# Substitutions in a minibinder against a bacterial transcriptional regulator

The target is a bacterial transcriptional regulator, or possibly one domain of it.

Target sequence: MVLTRDFKETVKERAARDPAFAKAMLDEAATAFLNGEPHVARLILRDLVNASVGFEALAAQTNRPSKSLHRMLSEKGNPSMDNLAAIFGAVRERLGVSIVAHAVELA

Starting minibinder sequence: SLAEEKYAEMIQLLKEAPDPAFTPEEKFQRLDRLEEVLELYREVADVDLSEVVSVRVYAKIGRKETAALLQ

Here is the predicted structure of the unmutated complex.
Amino acid sequence: MVLTRDFKETVKERAARDPAFAKAMLDEAATAFLNGEPHVARLILRDLVNASVGFEALAAQTNRPSKSLHRMLSEKGNPSMDNLAAIFGAVRERLGVSIVAHAVELA
Amino acid sequence: SLAEEKYAEMIQLLKEAPDPAFTPEEKFQRLDRLEEVLELYREVADVDLSEVVSVRVYAKIGRKETAALLQ
């Protein structure tokens, strides 16, 4: 039964057709990383890359092997700070956005 | 099966939550239901952790989008 594939594909299809949703996903990836949840950030970035630029274009834009980028954004990935910054940079540039962070009081 | 019913409900809620035909309150109700159905689905199916995280991220985004409609 491939129920989980349909859900992930539904989310990725929306990200591909809805720029506001794609931007919201990027916001959530950055938020997750900055709040100490890098596994969430990698998951969102992987989906966003698949829905937008693709790993081949990401590899060309960041001058990094596609296989390495796949590994970095995998469940067990551990990209360096420079690698993560390059990935965020490529994705935000493709979406035409800048990210601004603001610290807020914990709820 | 029950697993298939809960999964189908999750997919429908995923599509309904951003639908502009619903009021903000109706959207919040659907996002709350989406997370509730996820927990019911986990009781009857072997759900990958990454899938659980994906549903929660989607619900969080949906709540932020819906809250923006109020102000």

All structures and outcomes here come from computational predictions rather than measurements.

## Pro18Gln and Val55Phe

Compared with the starting design, which is the current lead, Pro18Gln with Val55Phe is predicted to be damaging. In a binder loop, Pro18 rests against target Arg14, which glutamine hardly reaches. On helix 3, Phe55 meets target Phe7 as valine does, but the binder shifts, losing hydrogen bonds to target Phe7 and Arg14. The larger ring may force this movement, although either substitution could be responsible.

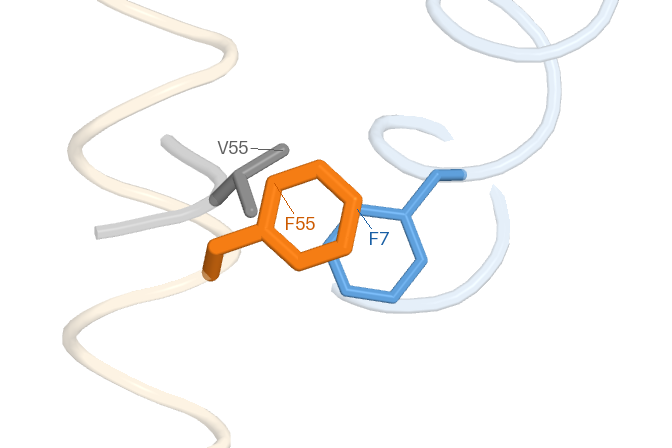
Val55Phe beside target Phe7, with the old side chain gray, the new one orange and the target blue. Only one of the repeated predictions is pictured each time, with dashes for its possible hydrogen bonds; some don't hold up in repeat predictions, and the text doesn't count them.

## Ser54Gln

Ser54Gln, on helix 3, is predicted to be tolerated. Serine only grazes the target, whereas the longer glutamine lies against target Phe7 and Leu43 and hydrogen-bonds to Asp47. Binder Tyr58 meanwhile loses its hydrogen bond to target Arg14, perhaps offsetting the gain. The current lead keeps serine.

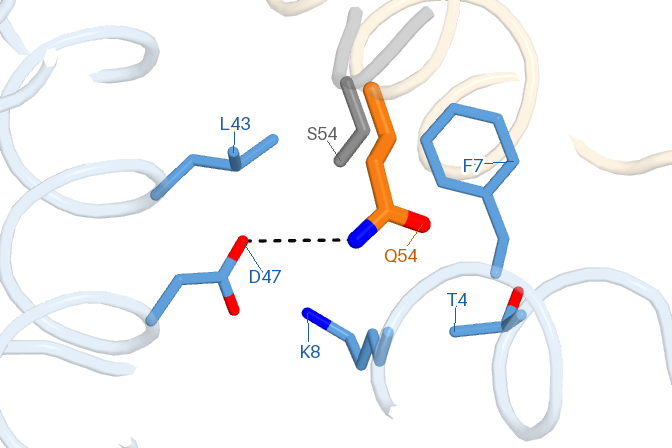
Ser54Gln with target Thr4, Phe7, Lys8, Leu43 and Asp47.

## Val57Trp and Lys60Tyr

Together, Val57Trp and Lys60Tyr are predicted to be severely harmful. In the current lead, these helix 3 residues have distinct roles: Val57 touches target Ile44, and Lys60 forms a salt bridge with target Glu28. The variant cannot be placed reliably on the target, so excess bulk and lost charge are only possible explanations.

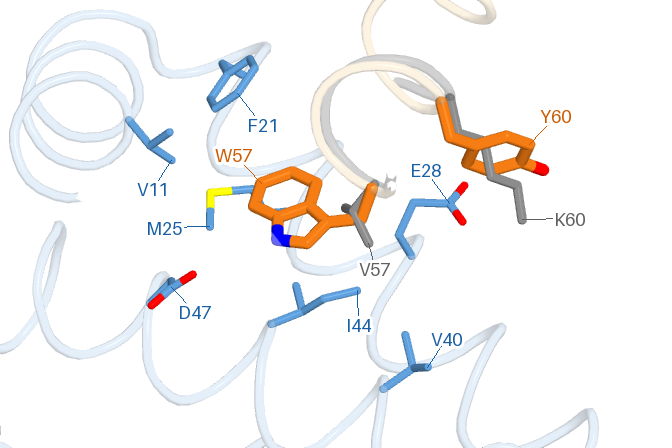
Val57Trp and Lys60Tyr amid target residues including Met25, Glu28 and Ile44.

## Tyr41Trp and Tyr58Ala

Combining Tyr41Trp with Tyr58Ala is predicted to be harmful. Position 41, on helix 2, exchanges contact with target Leu3 for Phe7. On helix 3, alanine can reproduce neither the tyrosine's packing against target Phe21 nor its hydrogen bond to Arg14. That loss is a plausible cause, but it is not tested alone.

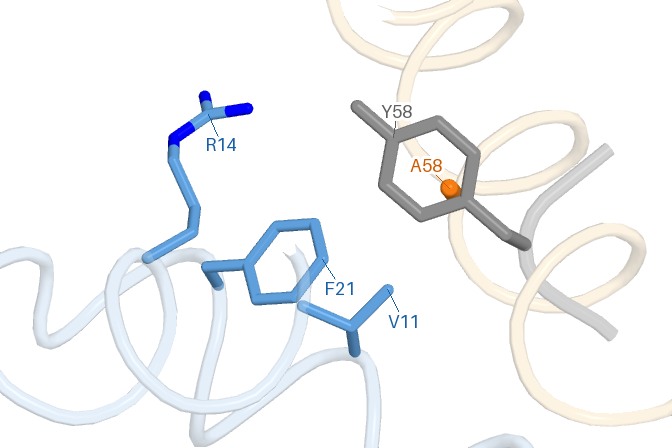
Tyr58Ala with target Val11, Arg14 and Phe21.

## Leu14Tyr

On helix 1, Leu14Tyr is predicted to be harmless. Both side chains lie against target Phe7, Thr10 and Val11, so the aromatic ring appears to add little. It is not carried forward.

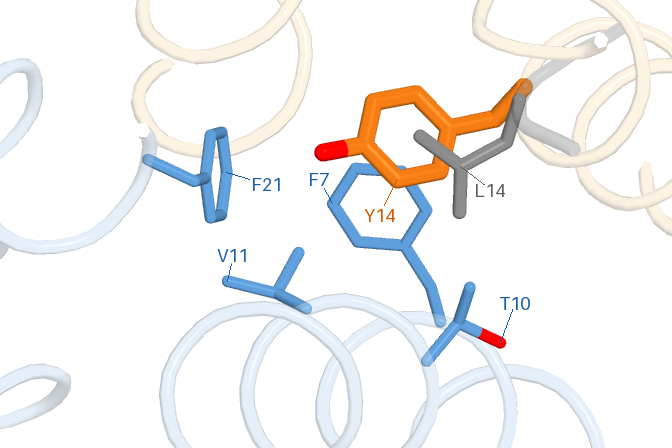
Leu14Tyr near target Phe7, Thr10, Val11 and Phe21.

## Tyr7Phe and Ile61Met

The pairing of Tyr7Phe and Ile61Met is predicted to be highly damaging. Binder Tyr7, on helix 1, hydrogen-bonds to the target backbone at Leu3 and Phe7, and phenylalanine lacks its hydroxyl group. Binder Ile61, on helix 3, fits against target Phe21, Ala24, Met25 and Glu28, a surface that may suit its branched shape better than flexible methionine. With no dependable model of this complex, the cause remains unresolved.

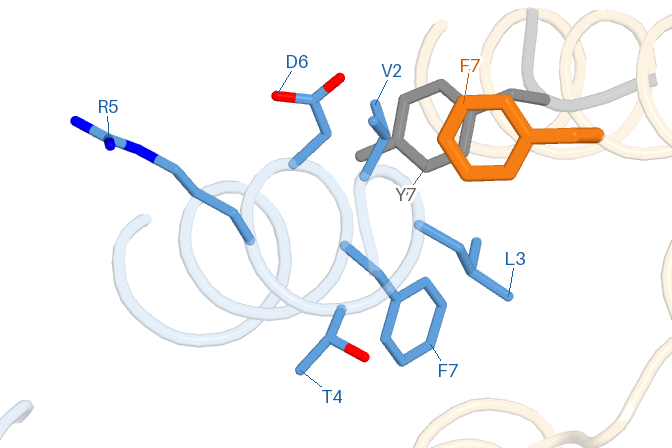
Binder Tyr7Phe alongside target residues Val2 through Phe7.

## Lys60Ser and Lys64Ile

Introducing Lys60Ser and Lys64Ile is predicted to be damaging. Both helix 3 lysines form salt bridges with target Glu28, which their uncharged replacements scarcely contact. Binder Tyr7 also loses its hydrogen bonds to the target backbone. The result suggests that positive charge is useful opposite this glutamate.

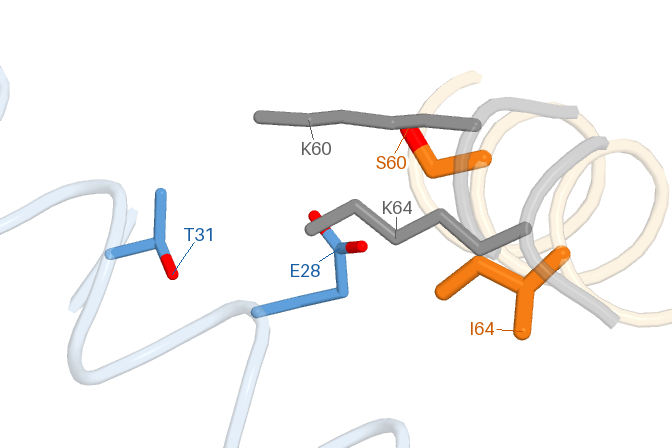
Lys60Ser and Lys64Ile with target Glu28 and Thr31.

## Tyr41Leu and Ile61Met

Tyr41Leu with Ile61Met is predicted to be very harmful. The substitutions alter side chains that meet target Leu3 and the patch around target Phe21, and no reliable binding arrangement emerges. Both variants containing Ile61Met fare this way, which casts suspicion on methionine without isolating its effect.

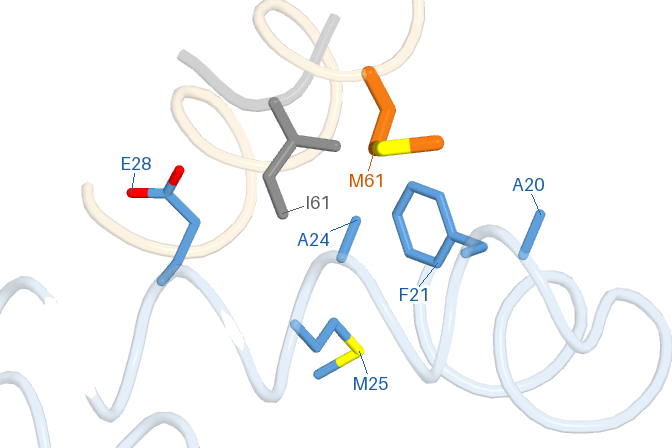
Ile61Met among target Ala20, Phe21, Ala24, Met25 and Glu28.

## Ser50Phe and Ile61Val

On helix 3, Ser50Phe and Ile61Val are jointly predicted to be harmful. Phe50 retains contact with target Leu43 and adds Lys8 and Asp47. Valine, one carbon smaller than isoleucine, still reaches target Phe21 and Ala24 but gives up Met25 and Glu28. Incomplete filling of this patch may outweigh the added packing, though the phenylalanine could also carry a cost.

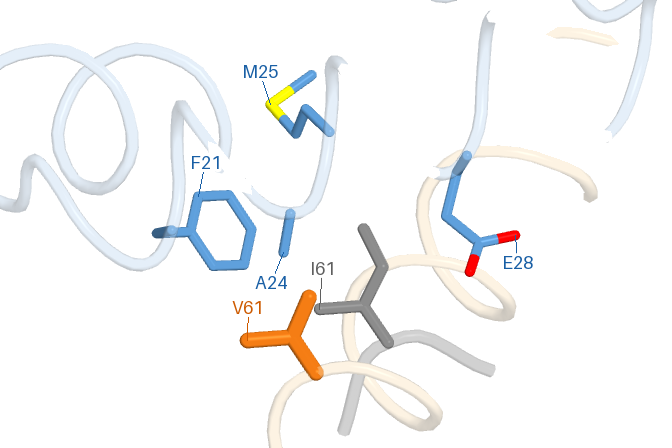
Ile61Val with target Phe21, Ala24, Met25 and Glu28.

## Tyr7Met and Val57Asn

Combining Tyr7Met with Val57Asn is predicted to be advantageous, and this variant replaces the starting design as the current lead. Binder Met7 lies against target Asp6 and Phe7, so the tyrosine's hydrogen bonds to the backbone appear dispensable here. Asn57 keeps contact with target Ile44 and also reaches Glu28, while binder Tyr58 gains packing against target Arg14. Neither substitution can be credited separately.

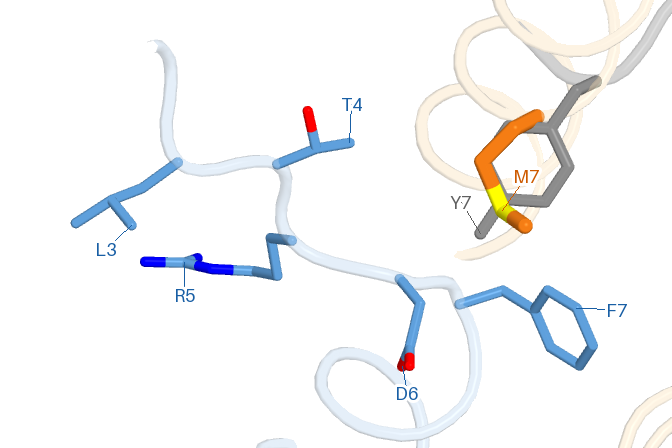
Binder Tyr7Met alongside target residues Leu3 through Phe7.

## Leu14Ala

Leu14Ala is predicted to be helpful and joins the current lead. Alanine gives up target Thr10 and Val11 but still touches Phe7, and binder Leu34 and Tyr58 now meet that ring too. A small residue may let its neighbors close around it. Because tyrosine is tolerated here in the starting design, however, size alone does not explain the outcome.

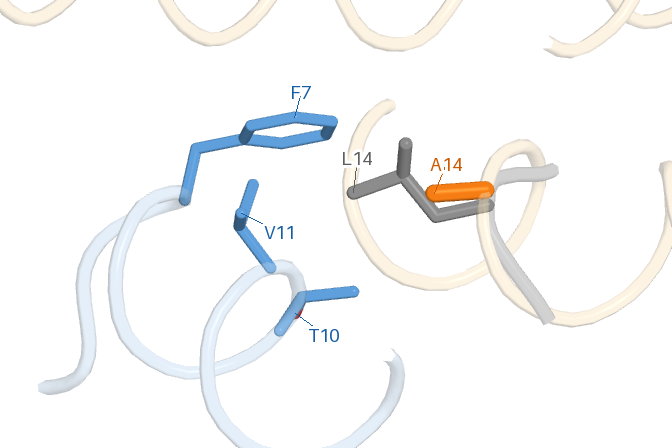
Leu14Ala near target Phe7, Thr10 and Val11.

## Asn57Leu

The effect of Asn57Leu is predicted to be neutral. Leucine maintains contact with target Glu28 and Ile44 and adds Met25. Greater hydrophobicity at this position is apparently not enough by itself, and asparagine stays.

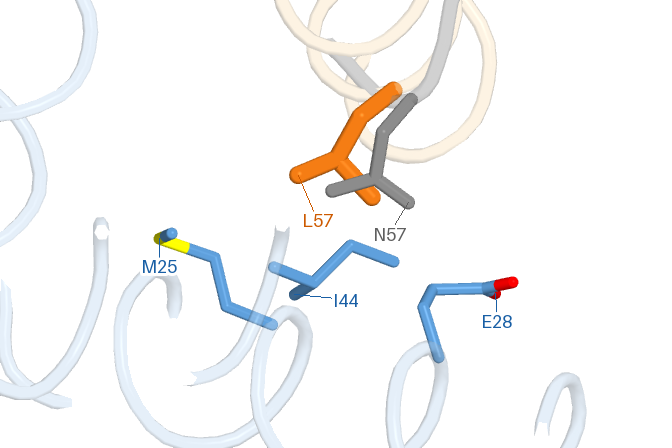
Asn57Leu with target Met25, Glu28 and Ile44.

## Asp48Asn and Asn57Met

Asp48Asn and Asn57Met together are predicted to be advantageous, and both enter the current lead. Met57 leaves target Glu28 and spans the nonpolar Val11, Met25 and Ile44, a reach that may depend on its long, unbranched chain. Binder loop residue 48 only brushes target Glu75 in either form, although removing its negative charge could ease repulsion. Either change may contribute.

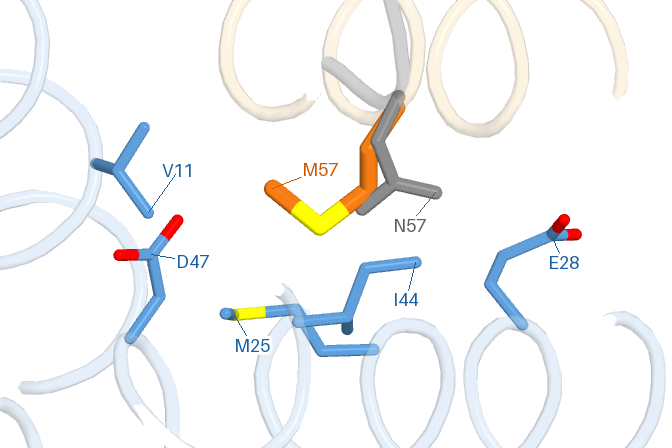
Asn57Met among target Val11, Met25, Glu28, Ile44 and Asp47.

## Val55Leu

Val55Leu is predicted to be severely damaging. Leucine still contacts target Phe7, but binder Ser50 and Ser54 lose their hydrogen bonds to target Lys8, and binder Leu49 separates from target Leu43. The extra bulk probably displaces the beginning of helix 3, an interpretation consistent with the shift in the variant containing Val55Phe.

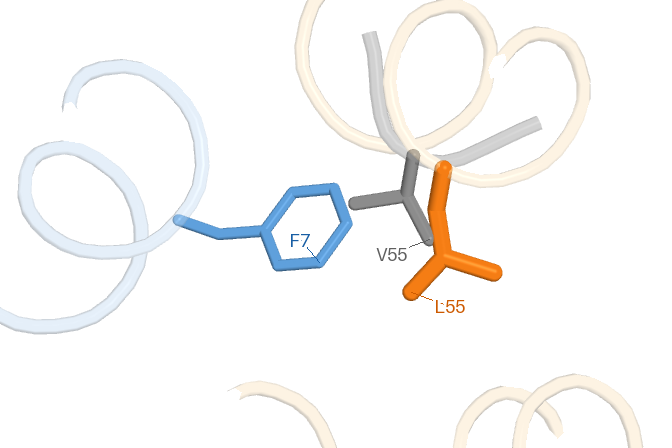
Val55Leu beside target Phe7.

## Ser54Ala

Ser54Ala is predicted to be tolerated. In the current lead, Ser54 hydrogen-bonds to target Lys8 and Asp47. Alanine forfeits these bonds, and the bond from the binder's Ser50 backbone to target Lys8 also disappears. The contacts do not explain why this costs so little. Serine is retained.

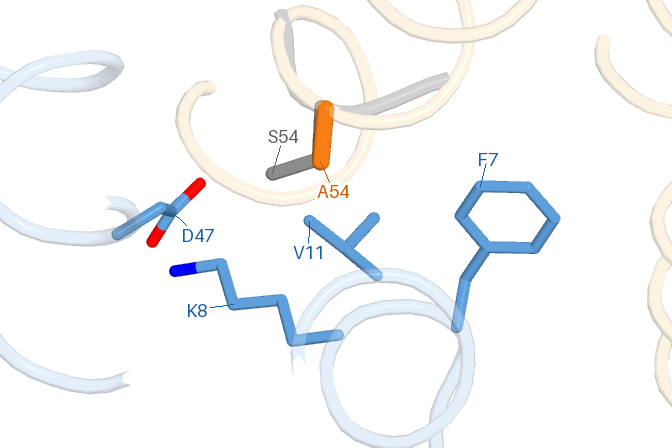
Ser54Ala with target Phe7, Lys8, Val11 and Asp47.

## Tyr41Asp and Glu51Asp

Pairing Tyr41Asp with Glu51Asp is predicted to be highly harmful. Position 41 now has no stable target contact as either residue. On helix 3, Glu51 only skims target Asp6 and Lys8, whereas Asp51 touches and hydrogen-bonds to target Thr4. These contacts do not account for the decline, but aspartate is a poor helix former and might destabilize the binder itself.

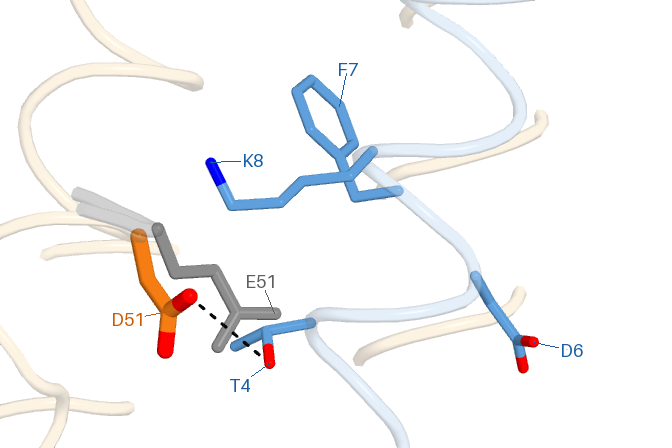
Glu51Asp near target Thr4, Asp6, Phe7 and Lys8.

## The resulting design

The best design carries Tyr7Met, Leu14Ala, Asp48Asn and Val57Met relative to the start. It ranks far above the starting design, and its interface is predicted with confidence.

Final sequence: SLAEEKMAEMIQLAKEAPDPAFTPEEKFQRLDRLEEVLELYREVADVNLSEVVSVRMYAKIGRKETAALLQ

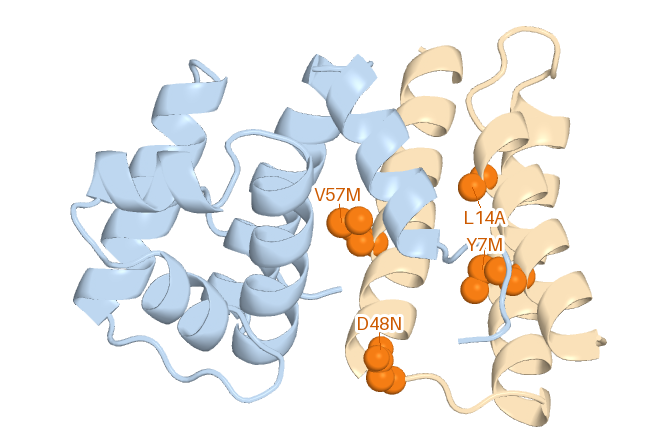
The final complex, with the target pale blue, the binder pale orange and side chains that differ from the start as orange spheres.

## What the predictions favor

The predictions favor a close nonpolar enclosure of target Phe7, formed by binder Met7, Met10, Ala14, Leu34, Val55 and Tyr58. Alanine is preferred at position 14 and compact valine at 55.

Helix 3 carries most of the remaining interface. The favored arrangement has flexible Met57 across target Val11, Met25 and Ile44, aromatic Tyr58 against target Phe21 and Arg14, and branched Ile61 on the patch around target Ala24. Complementary charges complete it: binder Lys60 and Lys64 face target Glu28, and binder Glu65 faces target Arg14. Position 54 is more permissive.

The clearest change to avoid is enlarging Val55. Paired substitutions also caution, less specifically, against replacing Ile61, truncating Tyr58, removing the lysines opposite target Glu28, placing large aromatics at 57 and 60, or introducing aspartates at 41 and 51.